# Designing a minibinder for F-type ATPase subunit delta

The target is F-type ATPase subunit delta from unclassified Candidatus Saccharibacteria.

Target sequence: MPSRLSRRKLSSYVAKQLVNDNQQIIDELAALLIDEGREREADLLIKDVENQLVELGVMVVTVESAHGIDDSLKHKIKEIFPKTTVFIREIIDPELIAGCRITTPSQVLDQTVAKKLNNLKTMRV

Starting binder: SKIEALNYKGYLLYKKAFIYRKYVKIYRKLEAKGLVEEEAKSSEEGRLAVKYYKEYKKGKESIRNTIILNN

Folding the sequences together gives this model.
């Protein structure tokens, strides 16, 4: 039986394929996970892929808010990361009291970035 | 866009893994009984099992071979 592929090699490859518009990469990854019995690693793998995407100049930012965010806030979020292509995933959660919750890849932990994000989380939406 | 099609919390990945787990199991049961060809023509479940098993085999070999050859 062939040895299992490392999660690091998988996540690096998958991130590159996503940037290069491989339409089958998610299907192929799913097939590999089933073949190797690794479904329980999927959450860790997704997190690793998102971290690898940052190295390729792509960032997925999740924004949760009670009523949606306007284009001004979307623009301000993108300005935090001016050298990166930012995709904003917007989630409406009516149970949020105020502001918004912004989630970035974990490798974006610079103190300056964290401050800028925290300032945006408290802005009135 | 292609990044947005990733469905960034892994929804698409989990959905596809569930489909492959289900139909690979069904396919192997049919194969063990010698019923693959008959069920592919006579039932939706058999048709889907053949479709997804074929897709699964191609996909797992494609990603594995590509990573091995490039690393």
């Amino acid at each position: 039986m062939p040895s299992r592929l490392s999660r690091r090699k998988l996540s690096s490859y998958v991130a590159k394929q996503l940037v290069n518009d491989n339409q089958q990469i998610i299907d192929e990854l799913a097939a590999l996970l089933i073949d190797e019995g690794r479904e329980r690693e999927a959450d860790l793998l997704i997190k690793d892929v998102e971290n690898q995407l940052v190295e390729l100049g792509v960032m997925v930012v999740t924004v949760e808010s009670a009523h949606g965010i306007d284009d001004s806030l979307k623009h301000k979020i993108k300005e935090i990361f001016p050298k990166t292509t930012v995709f904003i995933r917007e989630i409406i959660d009516p149970e949020l009291i105020a502001g918004c919750r912004i989630t970035t890849p974990s490798q974006v932990l610079d103190q300056t970035v964290a401050k800028k994000l925290n300032n945006l989380k408290t802005m009135r939406v | 866009s292609k990044i947005e099609a990733l469905n960034y919390k892994g929804y698409l990945l989990y959905k596809k893994a569930f489909i492959y787990r289900k139909y690979v199991k069904i396919y192997r049961k049919l194969e063990a009984k010698g019923l693959v060809e008959e069920e592919a023509k006579s039932s939706e479940e058999g048709r889907l099992a053949v479709k997804y098993y074929k897709e699964y085999k191609k996909g797992k070999e494609s990603i594995r071979n590509t990573i091995i050859l490039n690393n």

Every structure and binding effect described here is computed, and none has been measured.

## 1. What happens when the binder takes Glu4 to Gln and Tyr56 to Glu?

Predicted binding is far weaker than for the starting design, which remains the running best. The model cannot place this candidate with confidence. Binder Glu4, in helix 1, only grazed target Phe87, but Tyr56, in helix 3, covered target Ala31 and Ile34 and hydrogen-bonded to Asp35. Replacing that ring with an acid beside another acid is the likelier cause.

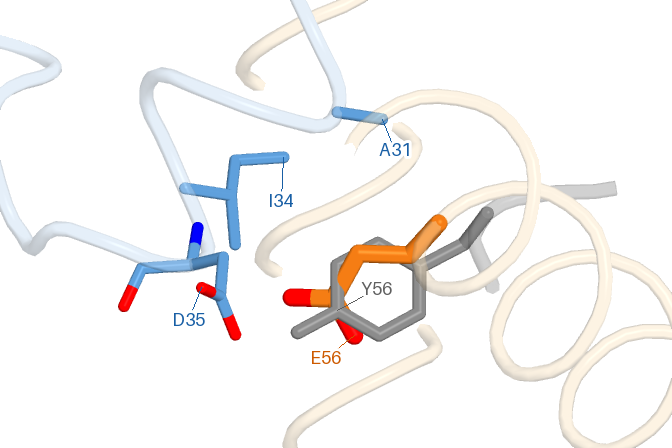
Tyr56 to Glu near target Ala31, Ile34 and Asp35, with the old side chain gray, the new one orange and target residues blue. Dashes in these pictures mark polar contacts in a single prediction; the description keeps to bonds found in a majority of the models.

## 2. How do Ile3 to Val, Leu6 to Phe and Lys60 to Asp fare?

Computed binding holds level, and the running best stays. In helix 1, Val3 still meets target Phe87, while Phe6 loosens the contact with target Leu18. In helix 3, Asp60 turns a salt bridge with target Asp35 into a like-charge pairing, so that bridge seems dispensable.

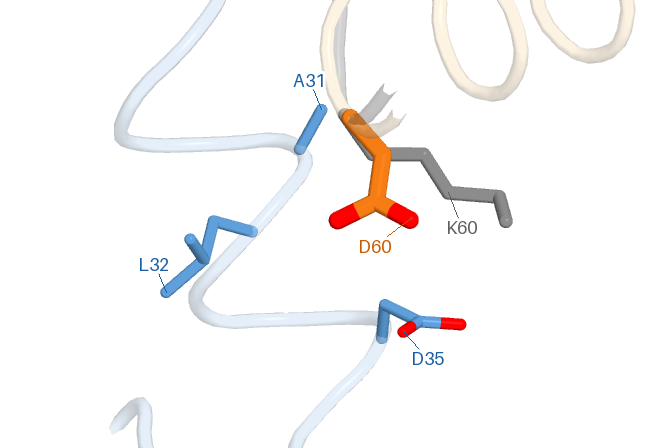
Lys60 to Asp beside target Ala31, Leu32 and Asp35.

## 3. What about Tyr8 to Asn, Lys9 to Ala and Lys60 to Leu?

This candidate is about as likely to bind, by the model, and is not kept. Binder positions 8 and 9, in helix 1, make little contact before or after. Leu60 gives up the salt bridge but reaches target Leu32, perhaps an even trade.

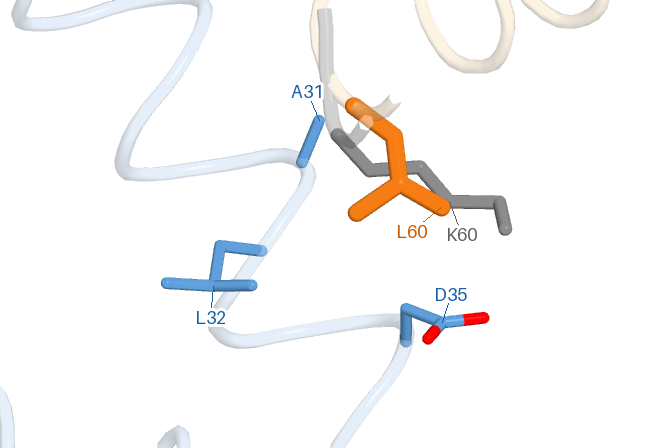
Lys60 to Leu beside target Ala31, Leu32 and Asp35.

## 4. Where do Asn7 to Gln, Gly10 to Pro and Thr66 to Ala lead?

Predicted binding is stronger, making this the running best. In helix 1, Gln7 brushes target Asp21 and Gln23, and Pro10 rests against target Ile46 and Arg89, where glycine offered almost nothing. In helix 3, Ala66 keeps the contact with target Tyr13. Proline's added nonpolar surface may help, although it usually strains helices, and no substitution is tested alone.

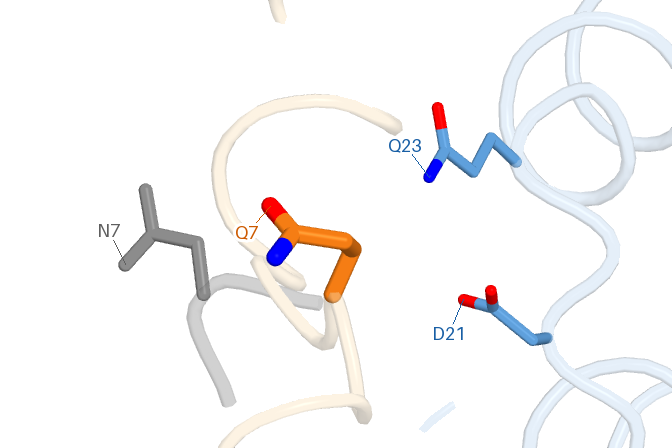
Asn7 to Gln near target Asp21 and Gln23, with the old binder overlaid on the new pose.

## 5. What follows from Lys9 to Leu and Lys60 to Tyr?

Computed binding goes up, and this candidate becomes the running best. Binder Leu9 finds target Ile26, where lysine had no steady partner. Tyr60 loses the salt bridge but spans target Ala31, Leu32, Asp35 and Glu36, hydrogen-bonding to the last. Binder Leu6 and Gln7 also gain hydrogen bonds to the target strand at Arg89 and Ile88. Either substitution could be responsible, as both add hydrophobic contact.

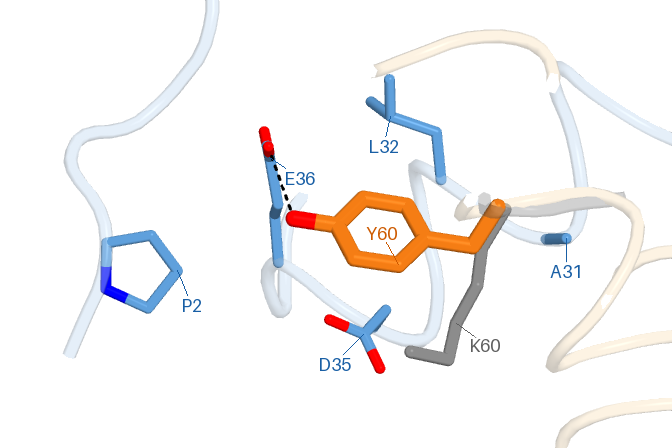
Lys60 to Tyr among target Ala31, Leu32, Asp35 and Glu36.

## 6. What do Tyr14 to Lys and Ala17 to Ile do in helix 1?

Predicted binding is about the same, so neither is kept. Lys14 replaces tyrosine's hydrogen bond to target Asp43 with a salt bridge, and Ile17 fills out against target Ala30, Ile34 and Glu39. Hydrogen bonds lost at binder Tyr56 and Tyr60 may offset any gain.

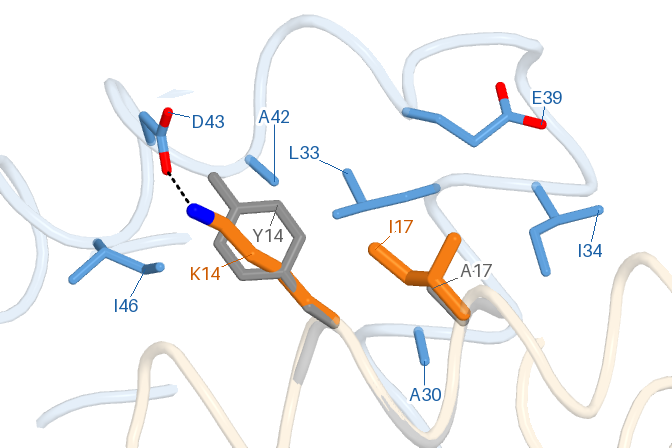
Ala17 to Ile and Tyr14 to Lys near target Ala30, Ile34, Glu39 and Asp43.

## 7. How does the binder respond to Pro10 to Leu and Tyr14 to Phe?

It is expected to be a weaker binder than the running best, which stays. Leu10 keeps target Ile46 but leaves Arg89 for Ala42 and Asp43, and the backbone hydrogen bonds from binder positions 6 and 7 to target Arg89 disappear. Phe14 lacks the hydroxyl that bonded to target Asp43. Either loss could matter.

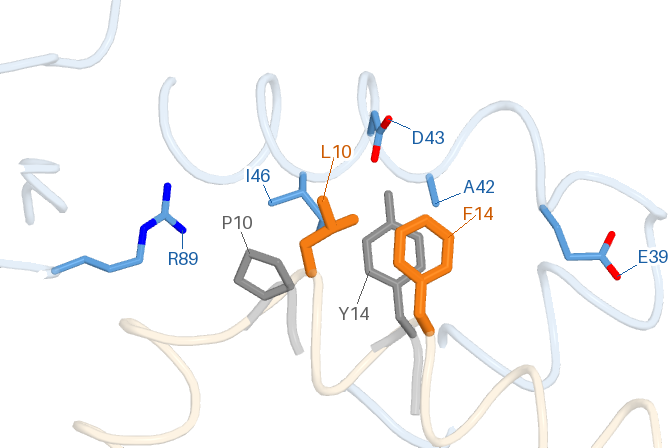
Pro10 to Leu and Tyr14 to Phe near target Ala42, Asp43, Ile46 and Arg89.

## 8. What comes of Ala17 to Met, Arg21 to Asn and Gly59 to Arg?

Computed binding hardly moves, leaving the running best in place. In helix 1, Asn21 gives up the salt bridge to target Glu39 and touches Ile34, while Met17 reaches target Ala30, Glu39 and Ala42. In helix 3, Arg59 forms a salt bridge with target Asp27, possibly compensating.

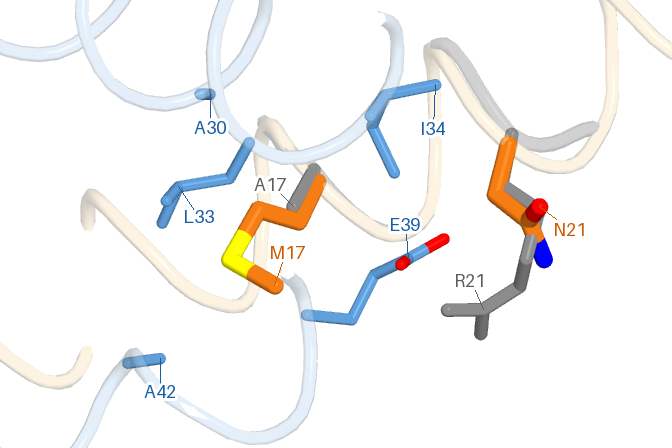
Ala17 to Met and Arg21 to Asn near target Ala30, Ile34, Glu39 and Ala42.

## 9. And Tyr14 to Lys with Arg21 to Gln and Ala66 to Val?

This candidate is far less likely to bind, by the model, and is dropped. Binder Lys14 and Gln21 have no steady partners, although Val66 still meets target Tyr13. The pose shifts, pulling binder Leu6 off target Leu18, Leu53 and Phe87. Positions 14 and 21 each tolerated change earlier, so losing both links to target Asp43 and Glu39 together may be the trouble.

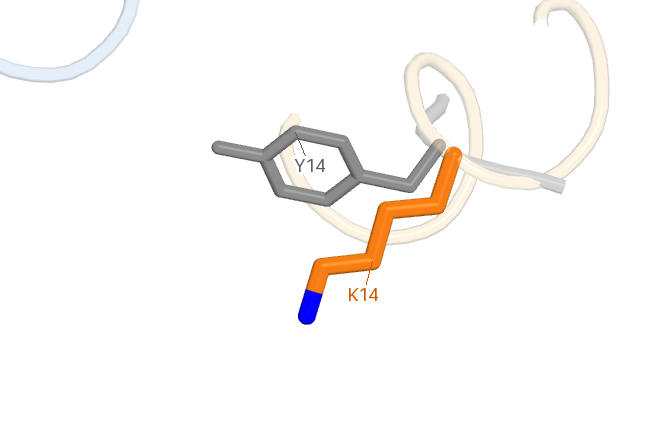
Tyr14 to Lys, with the old binder overlaid on the new pose and no target residue close enough to draw.

## 10. What is the effect of Ile3 to Lys, Leu13 to Ser and Ala66 to Gly?

Predicted binding is weaker, and the running best stands. Binder Leu13, in helix 1, nestled among target Ile26, Leu29, Ala30, Leu33 and Ile46. Small, polar serine holds none of them, making it the main suspect. However, Lys3 also leaves target Phe87 for a hydrogen bond to the Val19 backbone, and Gly66 only skims target Tyr13.

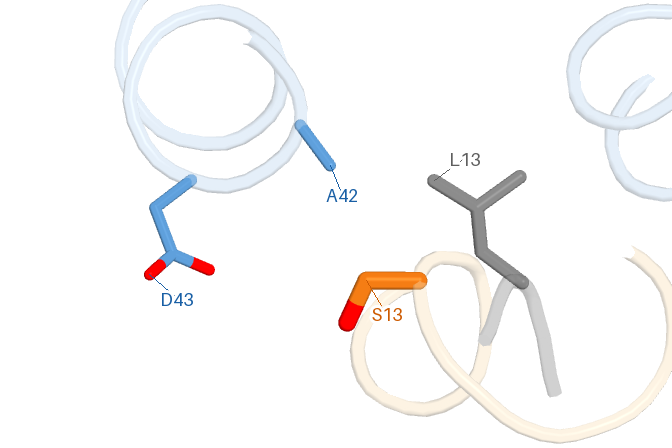
Leu13 to Ser near target Ala42 and Asp43, with the old binder overlaid on the new pose.

## 11. How do Ala5 to Ile, Arg64 to Met and Ala66 to Gly compare?

Computed binding is essentially unchanged, and none is kept. Ile5, in helix 1, stays at the fringe near target Leu18 and Ile26. Met64, in helix 3, retains target Leu5 but loses arginine's polar links to target Ser3 and Glu36. Gly66 again only skims target Tyr13, so it probably does not explain the previous drop.

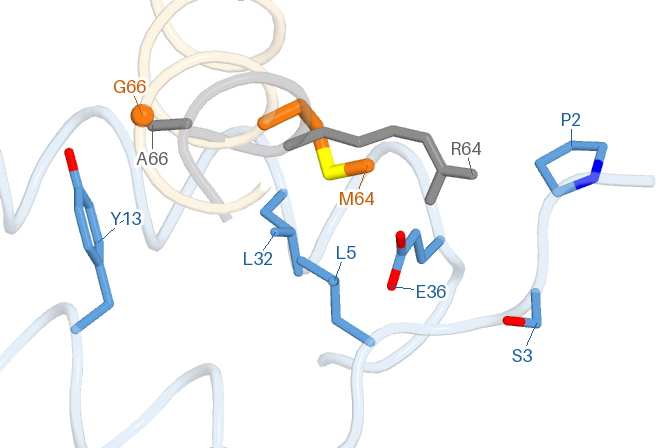
Arg64 to Met and Ala66 to Gly near target Ser3, Leu5, Tyr13 and Glu36.

## 12. What happens with Ala17 to Glu, Arg21 to Gln and Tyr60 to Trp?

Computed binding goes down sharply, so the running best stays. Binder Glu17 brings a negative charge near target Glu39 just as Gln21 abandons the salt bridge to it, and repulsion plausibly contributes to a shifted pose. Trp60 also loses target Leu32 and Glu36, so the blame cannot be assigned cleanly.

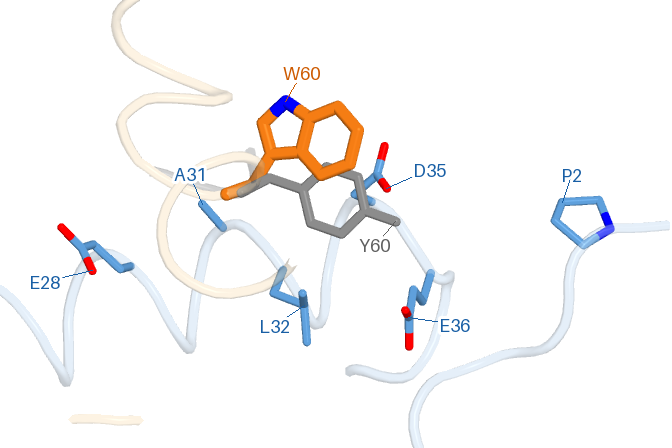
Tyr60 to Trp near target Ala31, Leu32, Asp35 and Glu36.

## 13. What do Ile3 to Met, Lys57 to Arg and Ile68 to Met bring?

Predicted binding stays level, and the candidate is set aside. Each substitution preserves both chemistry and partner: Met3 meets target Phe87, while in helix 3 Arg57 pairs with target Asp35 and Met68 touches target Leu5.

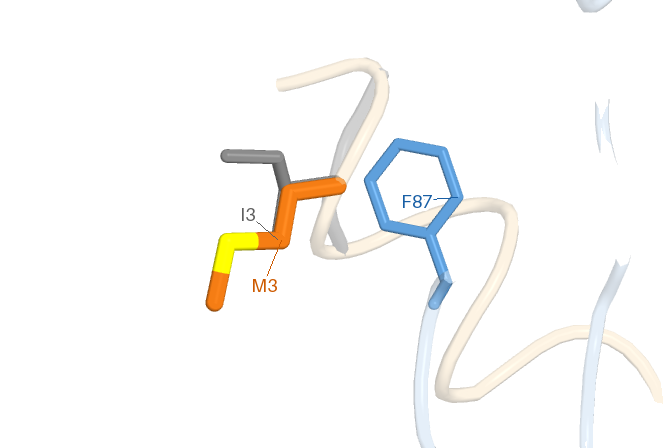
Ile3 to Met against target Phe87.

## 14. Where do Ala5 to Trp, Leu6 to Met and Arg64 to Met take the binder?

It is expected to bind about as well as the running best, which stays. Trp5 lies against target Leu18, Gln23 and Ile26, and flexible Met6 adds target Val19 and Val58 to leucine's hydrophobic partners. Hydrogen bonds to the target strand are lost, along with position 64's polar links, perhaps cancelling the extra contact.

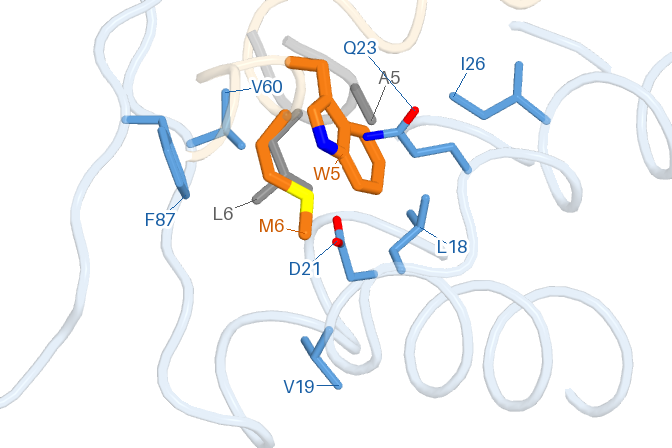
Leu6 to Met and Ala5 to Trp near target Leu18, Val19, Gln23, Ile26 and Phe87.

## 15. What about Ser1 to Thr, Tyr20 to Phe and Ile63 to Val?

Computed binding barely changes, and none is carried forward. Thr1, at the binder's tip, remains peripheral. Phe20, in helix 1, keeps target Ala30 and Ala31, suggesting the hydroxyl is unnecessary. Shorter Val63, in helix 3, retains target Tyr13 and Glu28 but loses Ile25 and Leu32, with no evident cost.

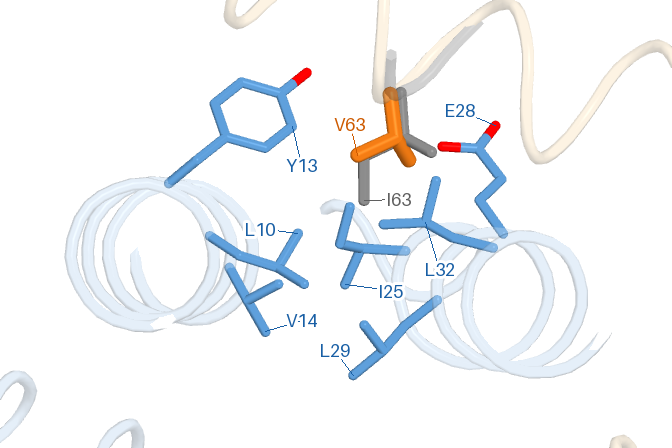
Ile63 to Val near target Tyr13, Ile25, Glu28 and Leu32.

## 16. How do Ala5 to Ile, Tyr60 to Lys and Ser62 to His turn out?

Binding is about as likely, by the model, and the running best holds. Ile5 touches target Gln23, and His62, in helix 3, keeps serine's hydrogen bond to target Glu28 while adding contact. Lys60 restores the salt bridge to target Asp35 at the expense of Leu32 and Glu36, so tyrosine does not appear essential there.

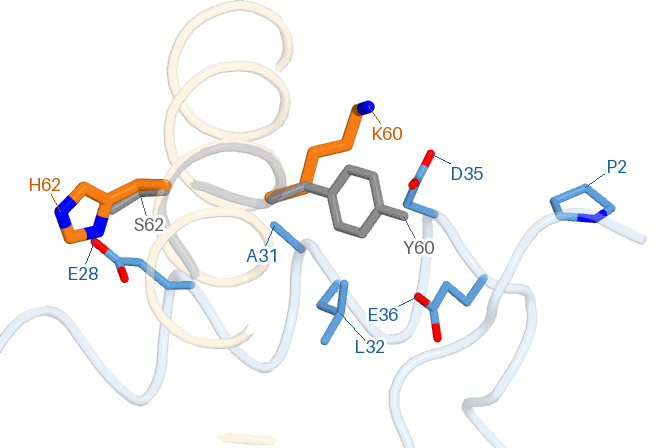
Tyr60 to Lys and Ser62 to His near target Glu28, Ala31, Asp35 and Glu36.

## 17. What results from Leu13 to Asp, Tyr56 to His and Ile67 to Glu?

This is expected to be a much weaker binder and is dropped. His56 preserves tyrosine's contacts, which points to the other substitutions. Asp13 loses the hydrophobic patch around target Leu29, and Glu67, in helix 3, loses target Leu5, Lys9, Leu10 and Tyr13. Charges are costly to bury against such largely nonpolar surfaces.

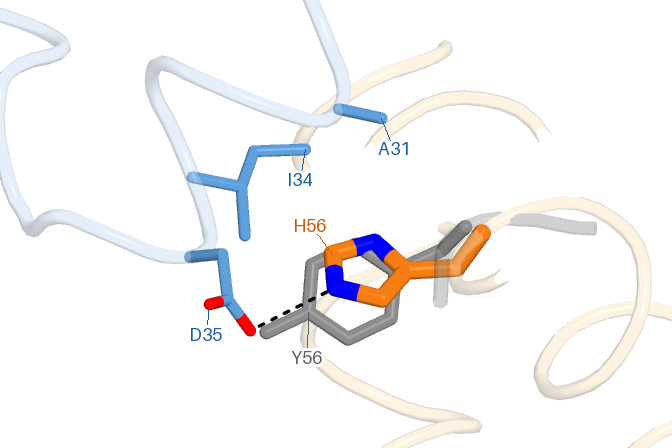
Tyr56 to His beside target Ala31, Ile34 and Asp35.

## 18. What do Ser42 to Leu and Ser62 to Lys do?

Predicted binding is much the same, so neither is kept. Position 42, in helix 2, has no steady target partner either way. Lys62 swaps a hydrogen bond to target Glu28 for a salt bridge, and either seems adequate.

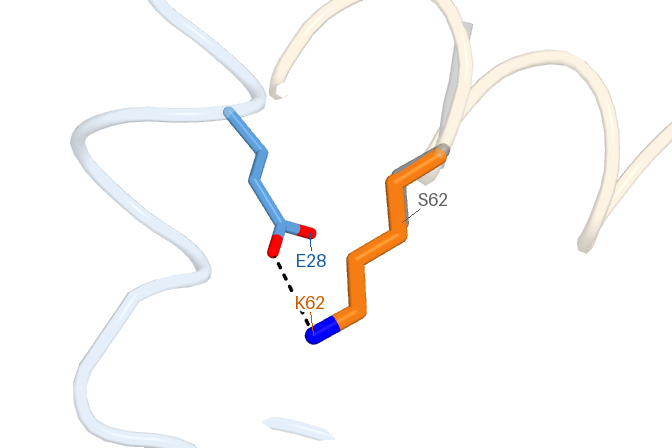
Ser62 to Lys beside target Glu28.

## 19. How do Lys2 to Arg, Ile63 to Met and Arg64 to Lys fare?

Computed binding holds steady, and the running best stays. Arg2, in helix 1, still hydrogen-bonds to the target Val19 backbone. Met63 trades target Tyr13 for Leu29, and Lys64 moves the salt bridge from target Glu36 to Asp35. Similar chemistry seems to find comparable partners.

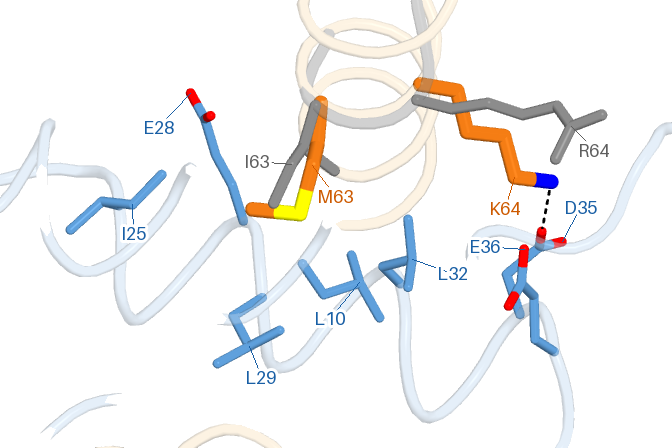
Ile63 to Met and Arg64 to Lys near target Leu29, Leu32, Asp35 and Glu36.

## What does this target want from a binder?

The best design overall is candidate 5, predicted to bind more strongly than the start. It carries Asn7 to Gln, Lys9 to Leu, Gly10 to Pro, Lys60 to Tyr and Thr66 to Ala.

Final binder: SKIEALQYLPYLLYKKAFIYRKYVKIYRKLEAKGLVEEEAKSSEEGRLAVKYYKEYKKGYESIRNAIILNN

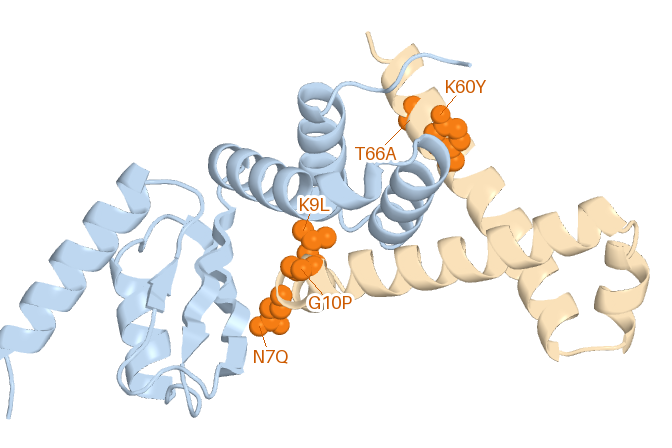
The final complex, with the target pale blue, the binder pale orange and side chains that differ from the start as orange spheres.

In binder helix 1, the predictions favor hydrophobic side chains: Leu13 in the patch around target Leu29, Leu9 against target Ile26, and positions 3 and 6 near target Phe87. They also favor the arrangement with Gln7 and Pro10 beside the target strand at Arg89. Binder positions 14 and 21 suit hydrogen-bond donors or positive charges facing target Asp43 and Glu39.

In helix 3, they favor a ring that can hydrogen-bond at position 56 and nonpolar side chains at 63 and 67, while 60, 62 and 64 are permissive. Because substitutions came in groups, the warnings are inferences: avoid polar residues at binder position 13, acids at 17, 56 and 67, and losing the contacts at 14 and 21 together.